# Designing a minibinder against a Paenibacillus XRE-family regulator

Target sequence: MNSSSCYREIGDLIRINREKLGLTQEALSLMIQLSRPTITNIEAGRQPVRIHYLYRIADALKISIHDLMP

Starting binder sequence: MSKEEIEKKLAEIAYKLFEEGISPEELEKLLKEGKIPGIKNQEALERFAMVLWMLSRQAKDPEIKKKAKKYLKKVLEIIGNQ

In silico complex, binder last:
Amino acid sequence: MNSSSCYREIGDLIRINREKLGLTQEALSLMIQLSRPTITNIEAGRQPVRIHYLYRIADALKISIHDLMP
Amino acid sequence: MSKEEIEKKLAEIAYKLFEEGISPEELEKLLKEGKIPGIKNQEALERFAMVLWMLSRQAKDPEIKKKAKKYLKKVLEIIGNQ
């Protein structure tokens, strides 16, 4: 089981949906009250993200958590 | 205990539940009642959800992928209602 590839997949889906709304990483970070470097690391898959924060991200991006975890 | 060791233990729990024929609905009841050893708090539940998602993406057996995805939906519902 390769957790790194799974976190990269989640990060890619966050980035794709953020870009669809025209949001910068900084804008998203302010919306969900995480630092911008944290958002950068999550999107790159360098840092695992808790499910609790995935719900906050999904809400900010106006999508379902299932769009981040298909 | 390392992240990999925790993930392995949670995967073993998932496989045991699959082997015992625990339905997603029964899983939800057991989780809400705190009856699954090793999954007793919010952190463990979130890690379990992540492991289920990894199984749904990476397991070689299509039946395991399917079961893991059904379990994931119930676990995410529990997490999202808190």

The target is a Paenibacillus transcriptional regulator with an XRE-family helix-turn-helix domain, possibly represented here by a single domain. The site includes its N-terminal stretch (M1 to I10), a patch around R50, I51 and Y55, and its C-terminal stretch (I65 to P70). The 82-residue binder meets these surfaces with helices 3 and 4.

All structures and outcomes here are computational predictions about the interface, not measurements. Each design makes one substitution in the best design so far and is compared with it.

## 1. Q58N

Q: Were the binder to carry Q58N, how would it fare relative to the starting design?

A: Likely worse. Q58, on binder helix 3, rests against target M1, N2 and C6, and hydrogen-bonds to S5 and the N2 backbone. Asparagine has the same amide but is a methylene shorter, and it only grazes target N2, S5 and C6, which suggests that reach matters. Binder L55 also loses contact with target M1. Q58 stays.

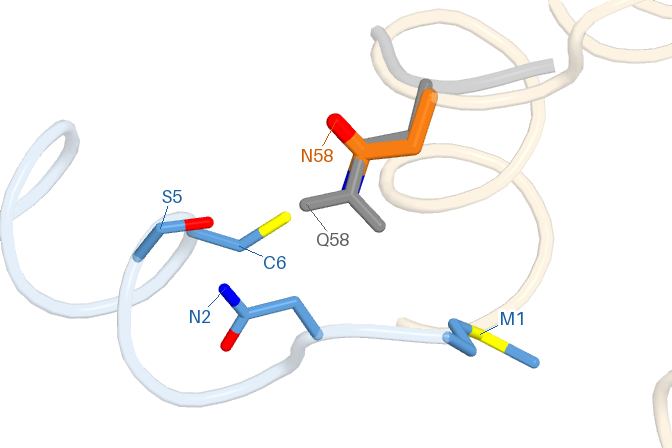
Q58N beside target M1, N2, S5 and C6, with the old side chain gray, the new one orange and target residues blue. Here and below, any dashes link polar atoms that lie close in one sampled model; the discussion ignores those that don't recur across predictions.

## 2. A49W

Q: In the computational model, does A49W tighten or loosen the complex?

A: It loosens the modelled complex greatly. The methyl group of A49, on binder helix 3, sits against target I51. The tryptophan cannot be placed reliably, so its contacts are unknown, but a large indole plausibly has no room here. A49 stays.

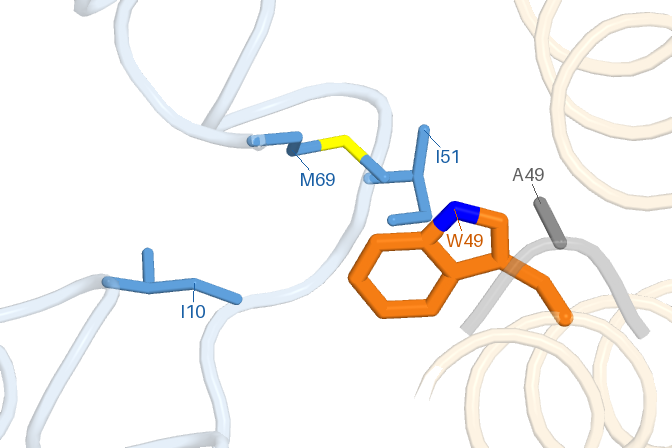
A49W with target I10, I51 and M69.

## 3. W53F

Q: True or false: W53F would cost the binder some of its predicted binding.

A: False; it gains predicted binding. W53, on binder helix 3, touches target C6, E9, I10, M69 and P70 and hydrogen-bonds to the backbone of M69 and P70. Phenylalanine gives up those bonds and the E9 contact but keeps the nonpolar partners. Binder R57 now touches target C6 and binder L76 touches target H66, while binder E46 loses its hydrogen bond to the target I51 backbone. The smaller ring may let the helices settle more snugly. W53F is carried forward.

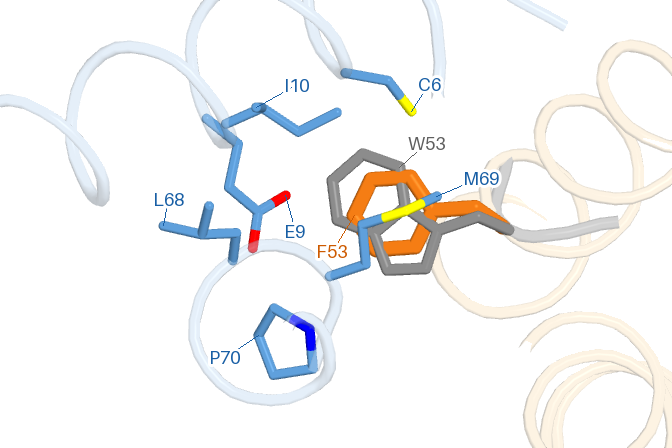
W53F with target C6, E9, I10, L68, M69 and P70.

## 4. M50Q

Q: Is the M50Q variant predicted to be a stronger binder?

A: No, it is predicted to be far weaker. M50, on binder helix 3, lies against the hydrophobic target residues Y7, I10 and M69. With glutamine the model finds no dependable pose. The side chains are similar in length, so the likely problem is a polar amide in a greasy patch. M50 stays.

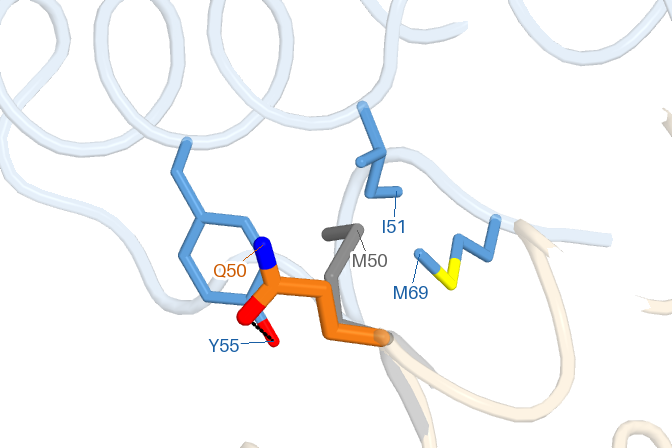
M50Q, with the old binder laid onto the new pose, near target I51, Y55 and M69.

## 5. M54F

Q: Does M54F improve complementarity at the interface?

A: No, predicted binding worsens. M54, on binder helix 3, touches target M1, S3 and C6, and phenylalanine keeps these and adds Y7. Binder M50 gains contact with target I51, while binder L55 loses target M1. The contacts do not clearly explain the decline, though a rigid ring may conform less well than flexible methionine. M54 stays.

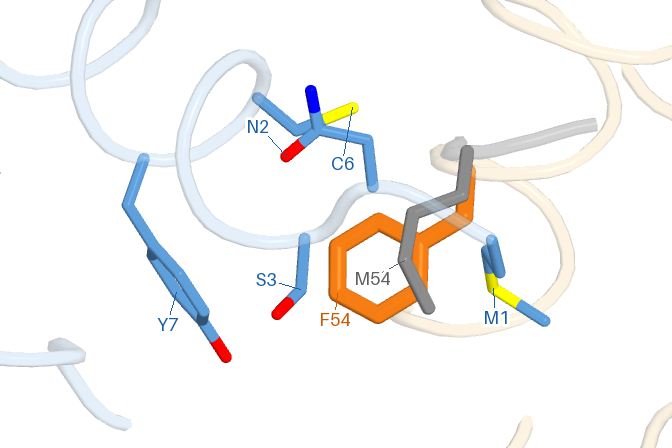
M54F with target M1, N2, S3, C6 and Y7.

## 6. M54Y

Q: Were the binder to carry M54Y, how would it fare relative to the best design so far?

A: Likely worse. Tyrosine keeps target M1 and C6 and trades S3 for N2. Binder L55 and Q58 lose target M1, and Q58 loses its hydrogen bond to the target N2 backbone. In return, binder V51 touches target M1 and binder E46 bonds to the target I51 backbone again. Both aromatic replacements fall short, suggesting that the target's N-terminus prefers a slender, pliable neighbor here. M54 stays.

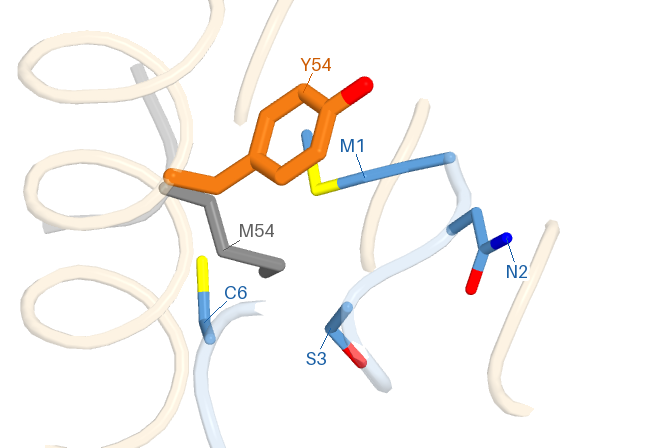
M54Y with target M1, N2, S3 and C6.

## 7. E46P

Q: In the model, does E46P tighten or loosen the complex?

A: It loosens the modelled complex. In the best design so far, E46 on binder helix 3 simply leans on target I51, and proline does the same, so the contacts offer no explanation. Proline may strain the helix, and it removes a negative charge near target R50. E46 stays.

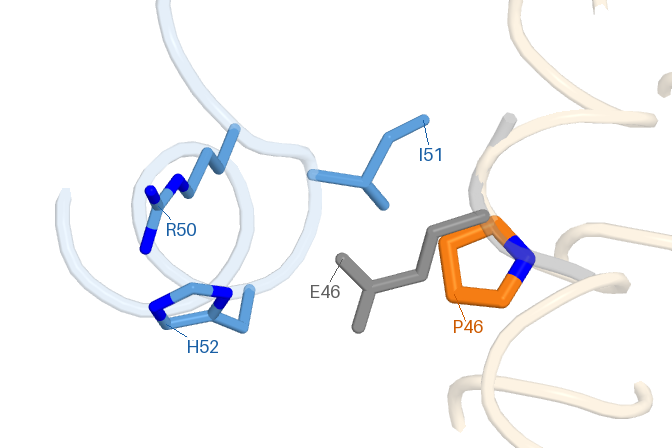
E46P with target R50, I51 and H52.

## 8. G80K

Q: True or false: G80K would cost the binder some of its predicted binding.

A: False; predicted binding improves. G80, on binder helix 4, hardly reaches target Y55, whereas lysine lies against it. Binder E46 regains its bond to the target I51 backbone, and binder R57 settles against target P70. Binder M50, L76 and I79 lose contact with target M69, H66 and Y55, respectively. Lysine's methylene chain suits an aromatic neighbor, and lysine favors helices more than glycine does, so either property may contribute. G80K is carried forward.

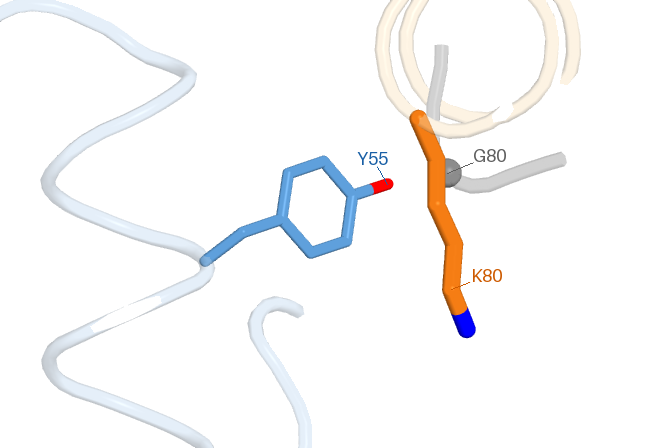
G80K with target Y55.

## 9. Q58N

Q: With W53F and G80K in place, is the Q58N variant predicted to be a stronger binder?

A: No, it is predicted to be weaker. Binder Q58 touches target N2 and hydrogen-bonds to its backbone and to S5. Asparagine touches only target M1, apparently too short to make those polar links. Q58 stays.

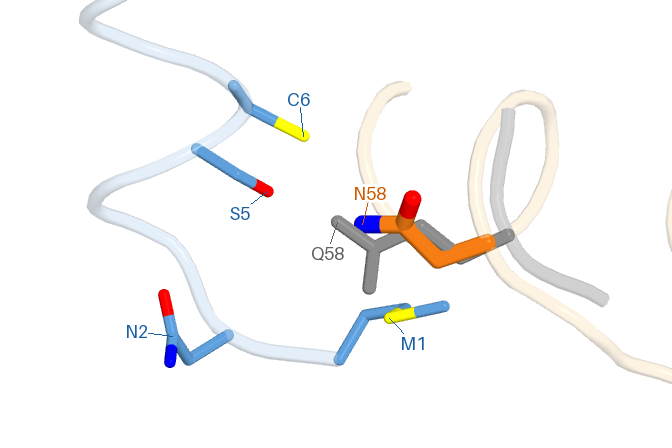
Q58N with target M1, N2, S5 and C6.

## 10. R47E

Q: Does R47E make the binder a better match for the target?

A: Yes, predicted binding improves. Neither arginine nor glutamate at this position on binder helix 3 makes a lasting contact with the target, so contacts do not explain the gain. The charge reversal might act through longer-range electrostatics or through the binder's own fold. R47E is carried forward.

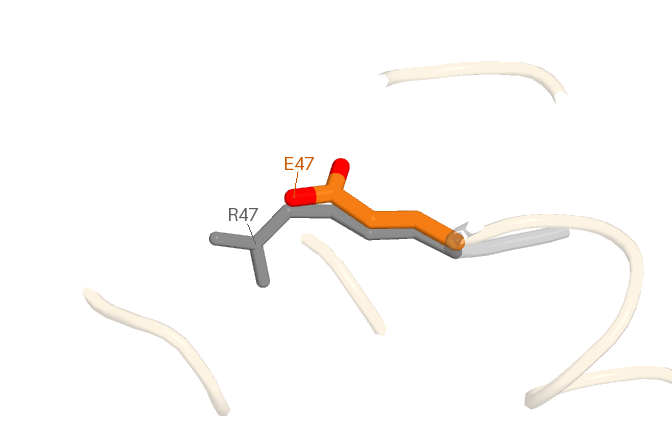
R47E, with no target residue close enough to be drawn.

## 11. L55Y

Q: Were the binder to carry L55Y, how would it compare with the best design so far?

A: Likely on par. Leucine and tyrosine at this position on binder helix 3 both touch target M1. Binder Q58 gains contact with that methionine as binder V51 loses it, and binder K73 parts from target H66. The ring seems to rearrange contacts without net benefit. L55 stays.

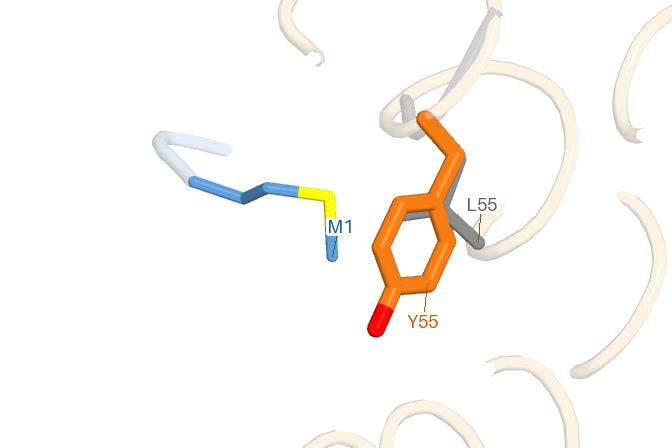
Binder L55Y with target M1.

## 12. I64V

Q: In the model, does I64V tighten or loosen the complex?

A: Neither; the modelled complex is about as tight as before. I64, on binder helix 4, has no persistent contact with the target, and neither does valine. Trimming a carbon away from the interface appears to matter little. I64 stays.

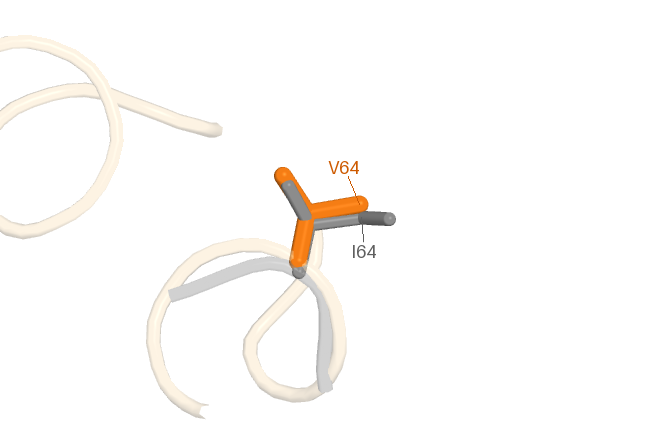
I64V, with no target residue near enough to show.

## 13. K80A

Q: True or false: K80A would cost the binder some of its predicted binding.

A: True, some predicted binding is lost. Alanine still touches target Y55, and binder M50, L76 and I79 recover target M69, H66 and Y55, respectively. However, binder E46 loses its salt bridge to target R50 and its bond to the I51 backbone. Lysine outperforms both glycine and helix-friendly alanine, so its length or charge probably matters beyond helix stability. K80 stays.

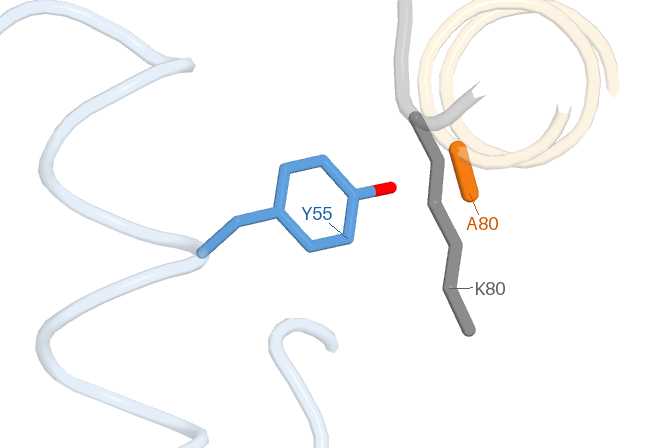
K80A with target Y55.

## 14. R57I

Q: Is the R57I variant expected to be a stronger binder?

A: No, it is expected to be much weaker. R57, on binder helix 3, forms a salt bridge with target E9, hydrogen-bonds to the P70 backbone, and lies against C6 and P70. It thus engages both ends of the target chain. Isoleucine, short and uncharged, merely brushes target C6 and E9, which probably accounts for the large drop. R57 stays.

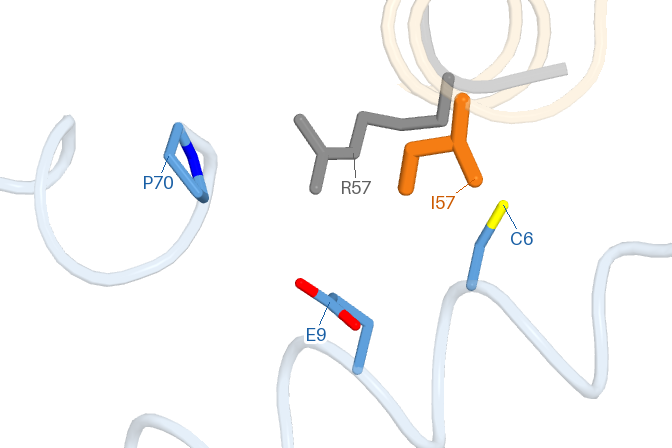
R57I with target C6, E9 and P70.

## 15. Q58N

Q: With R47E also in place, does Q58N improve complementarity at the interface?

A: No, computed binding worsens. The hydrogen bonds to target S5 and the N2 backbone give way to glancing contact with N2, S5 and C6, and binder L55 loses target M1. The same result in three backgrounds strengthens the inference that the amide needs glutamine's reach. Q58 stays.

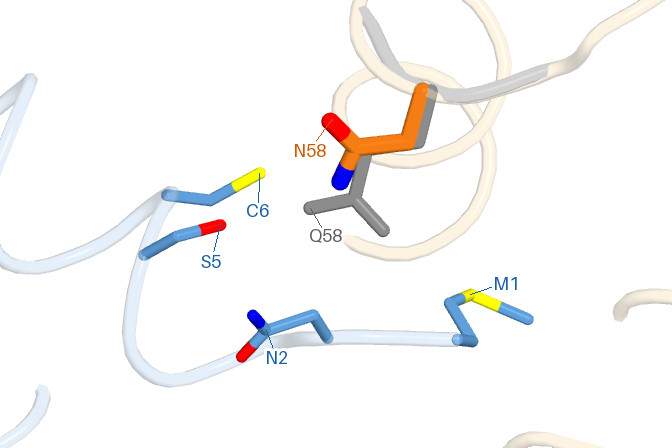
Q58N near target M1, N2, S5 and C6.

## 16. L55F

Q: Were the binder to carry L55F, how would it fare relative to the best design so far?

A: Likely about the same. Phenylalanine touches target M1, as leucine does. Binder V51 and M54 lose that methionine, binder Q58 gains it, and binder E7 adds a hydrogen bond to target S3. As a chain end, target M1 may be mobile enough to suit leucine, tyrosine and phenylalanine alike. L55 stays.

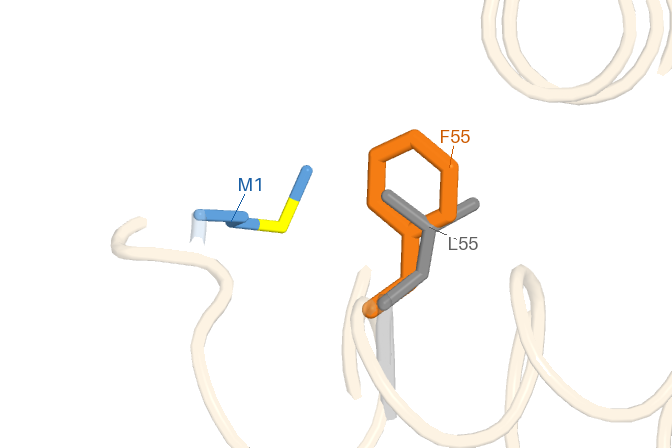
L55F with target M1.

## 17. E46D

Q: In the model, does E46D tighten or loosen the complex?

A: Neither; modelled binding is essentially unchanged. Aspartate keeps the salt bridge with target R50 and the contact with I51, but drops the bond to the I51 backbone. Binder E7 bonds to target S3, binder Q58 replaces V51 against target M1, and binder K73 loses target H66. Taken with the proline result, this suggests that an acidic side chain suits the position at either length. E46 stays.

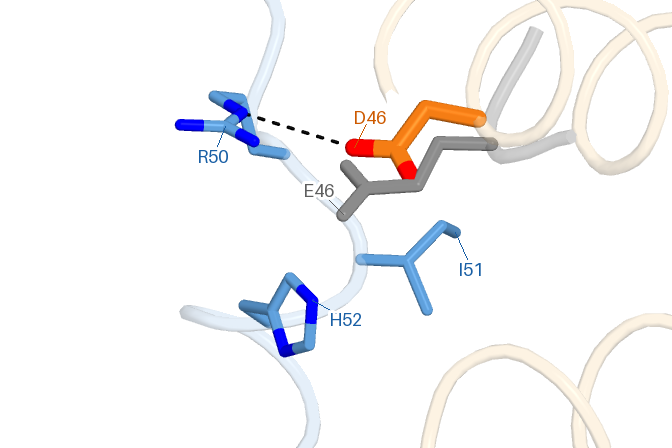
E46D with target R50, I51 and H52.

## 18. Q58Y

Q: True or false: Q58Y would cost the binder some of its predicted binding.

A: True, and the predicted loss is large. Tyrosine lies against target S5 and C6 and hydrogen-bonds to E9, but forfeits glutamine's bonds to S5 and the N2 backbone. Binder V51 also loses target M1. Since a shorter and a bulkier side chain both do worse, this position seems to depend on a precisely placed amide. Q58 stays.

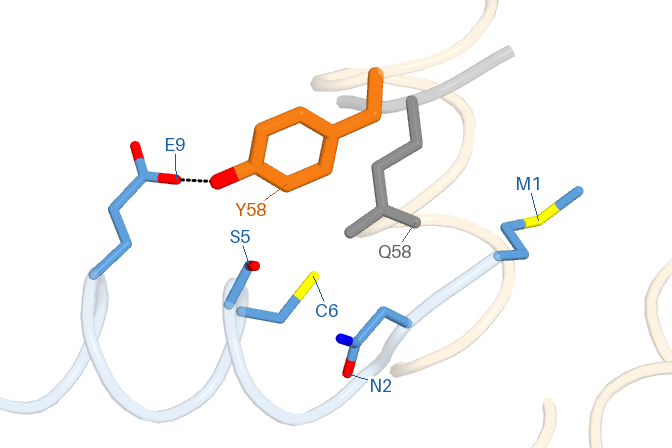
Q58Y with target M1, N2, S5, C6 and E9.

## What this target wants from a binder

The best design overall carries R47E, W53F and G80K. It is predicted to bind far better than the starting design, and its interface is modelled with confidence.

Final binder sequence: MSKEEIEKKLAEIAYKLFEEGISPEELEKLLKEGKIPGIKNQEALEEFAMVLFMLSRQAKDPEIKKKAKKYLKKVLEIIKNQ

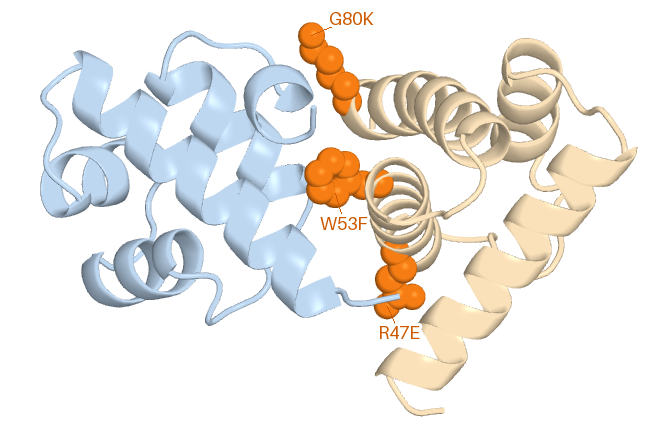
The whole final complex, with the target pale blue, the binder pale orange and the side chains that differ from the start as orange spheres.

The predictions favor a closely fitted hydrophobic face on binder helix 3: small A49 against target I51, nonpolar M50 against target Y7 and I10, and flexible M54 against target M1, S3 and C6. At binder position 53, they prefer phenylalanine to tryptophan for the patch formed by target C6, I10, M69 and P70.

Around that face, they favor matched polar partners: an acid at binder position 46 for target R50, binder R57 for target E9 and P70, and binder Q58 for target N2 and S5. On helix 4, binder L76 and I79 cover target I51, though neither is varied here, and lysine is preferred at position 80, beside target Y55. Glutamate is favored over arginine at binder position 47 for reasons the contacts do not reveal. Binder positions 55 and 64 tolerate the substitutions tried.

The largest predicted penalties come from binder substitutions that put tryptophan at 49, glutamine at 50, isoleucine at 57 or tyrosine at 58. The predictions also argue against proline at 46, phenylalanine or tyrosine at 54, asparagine at 58, and glycine or alanine at 80.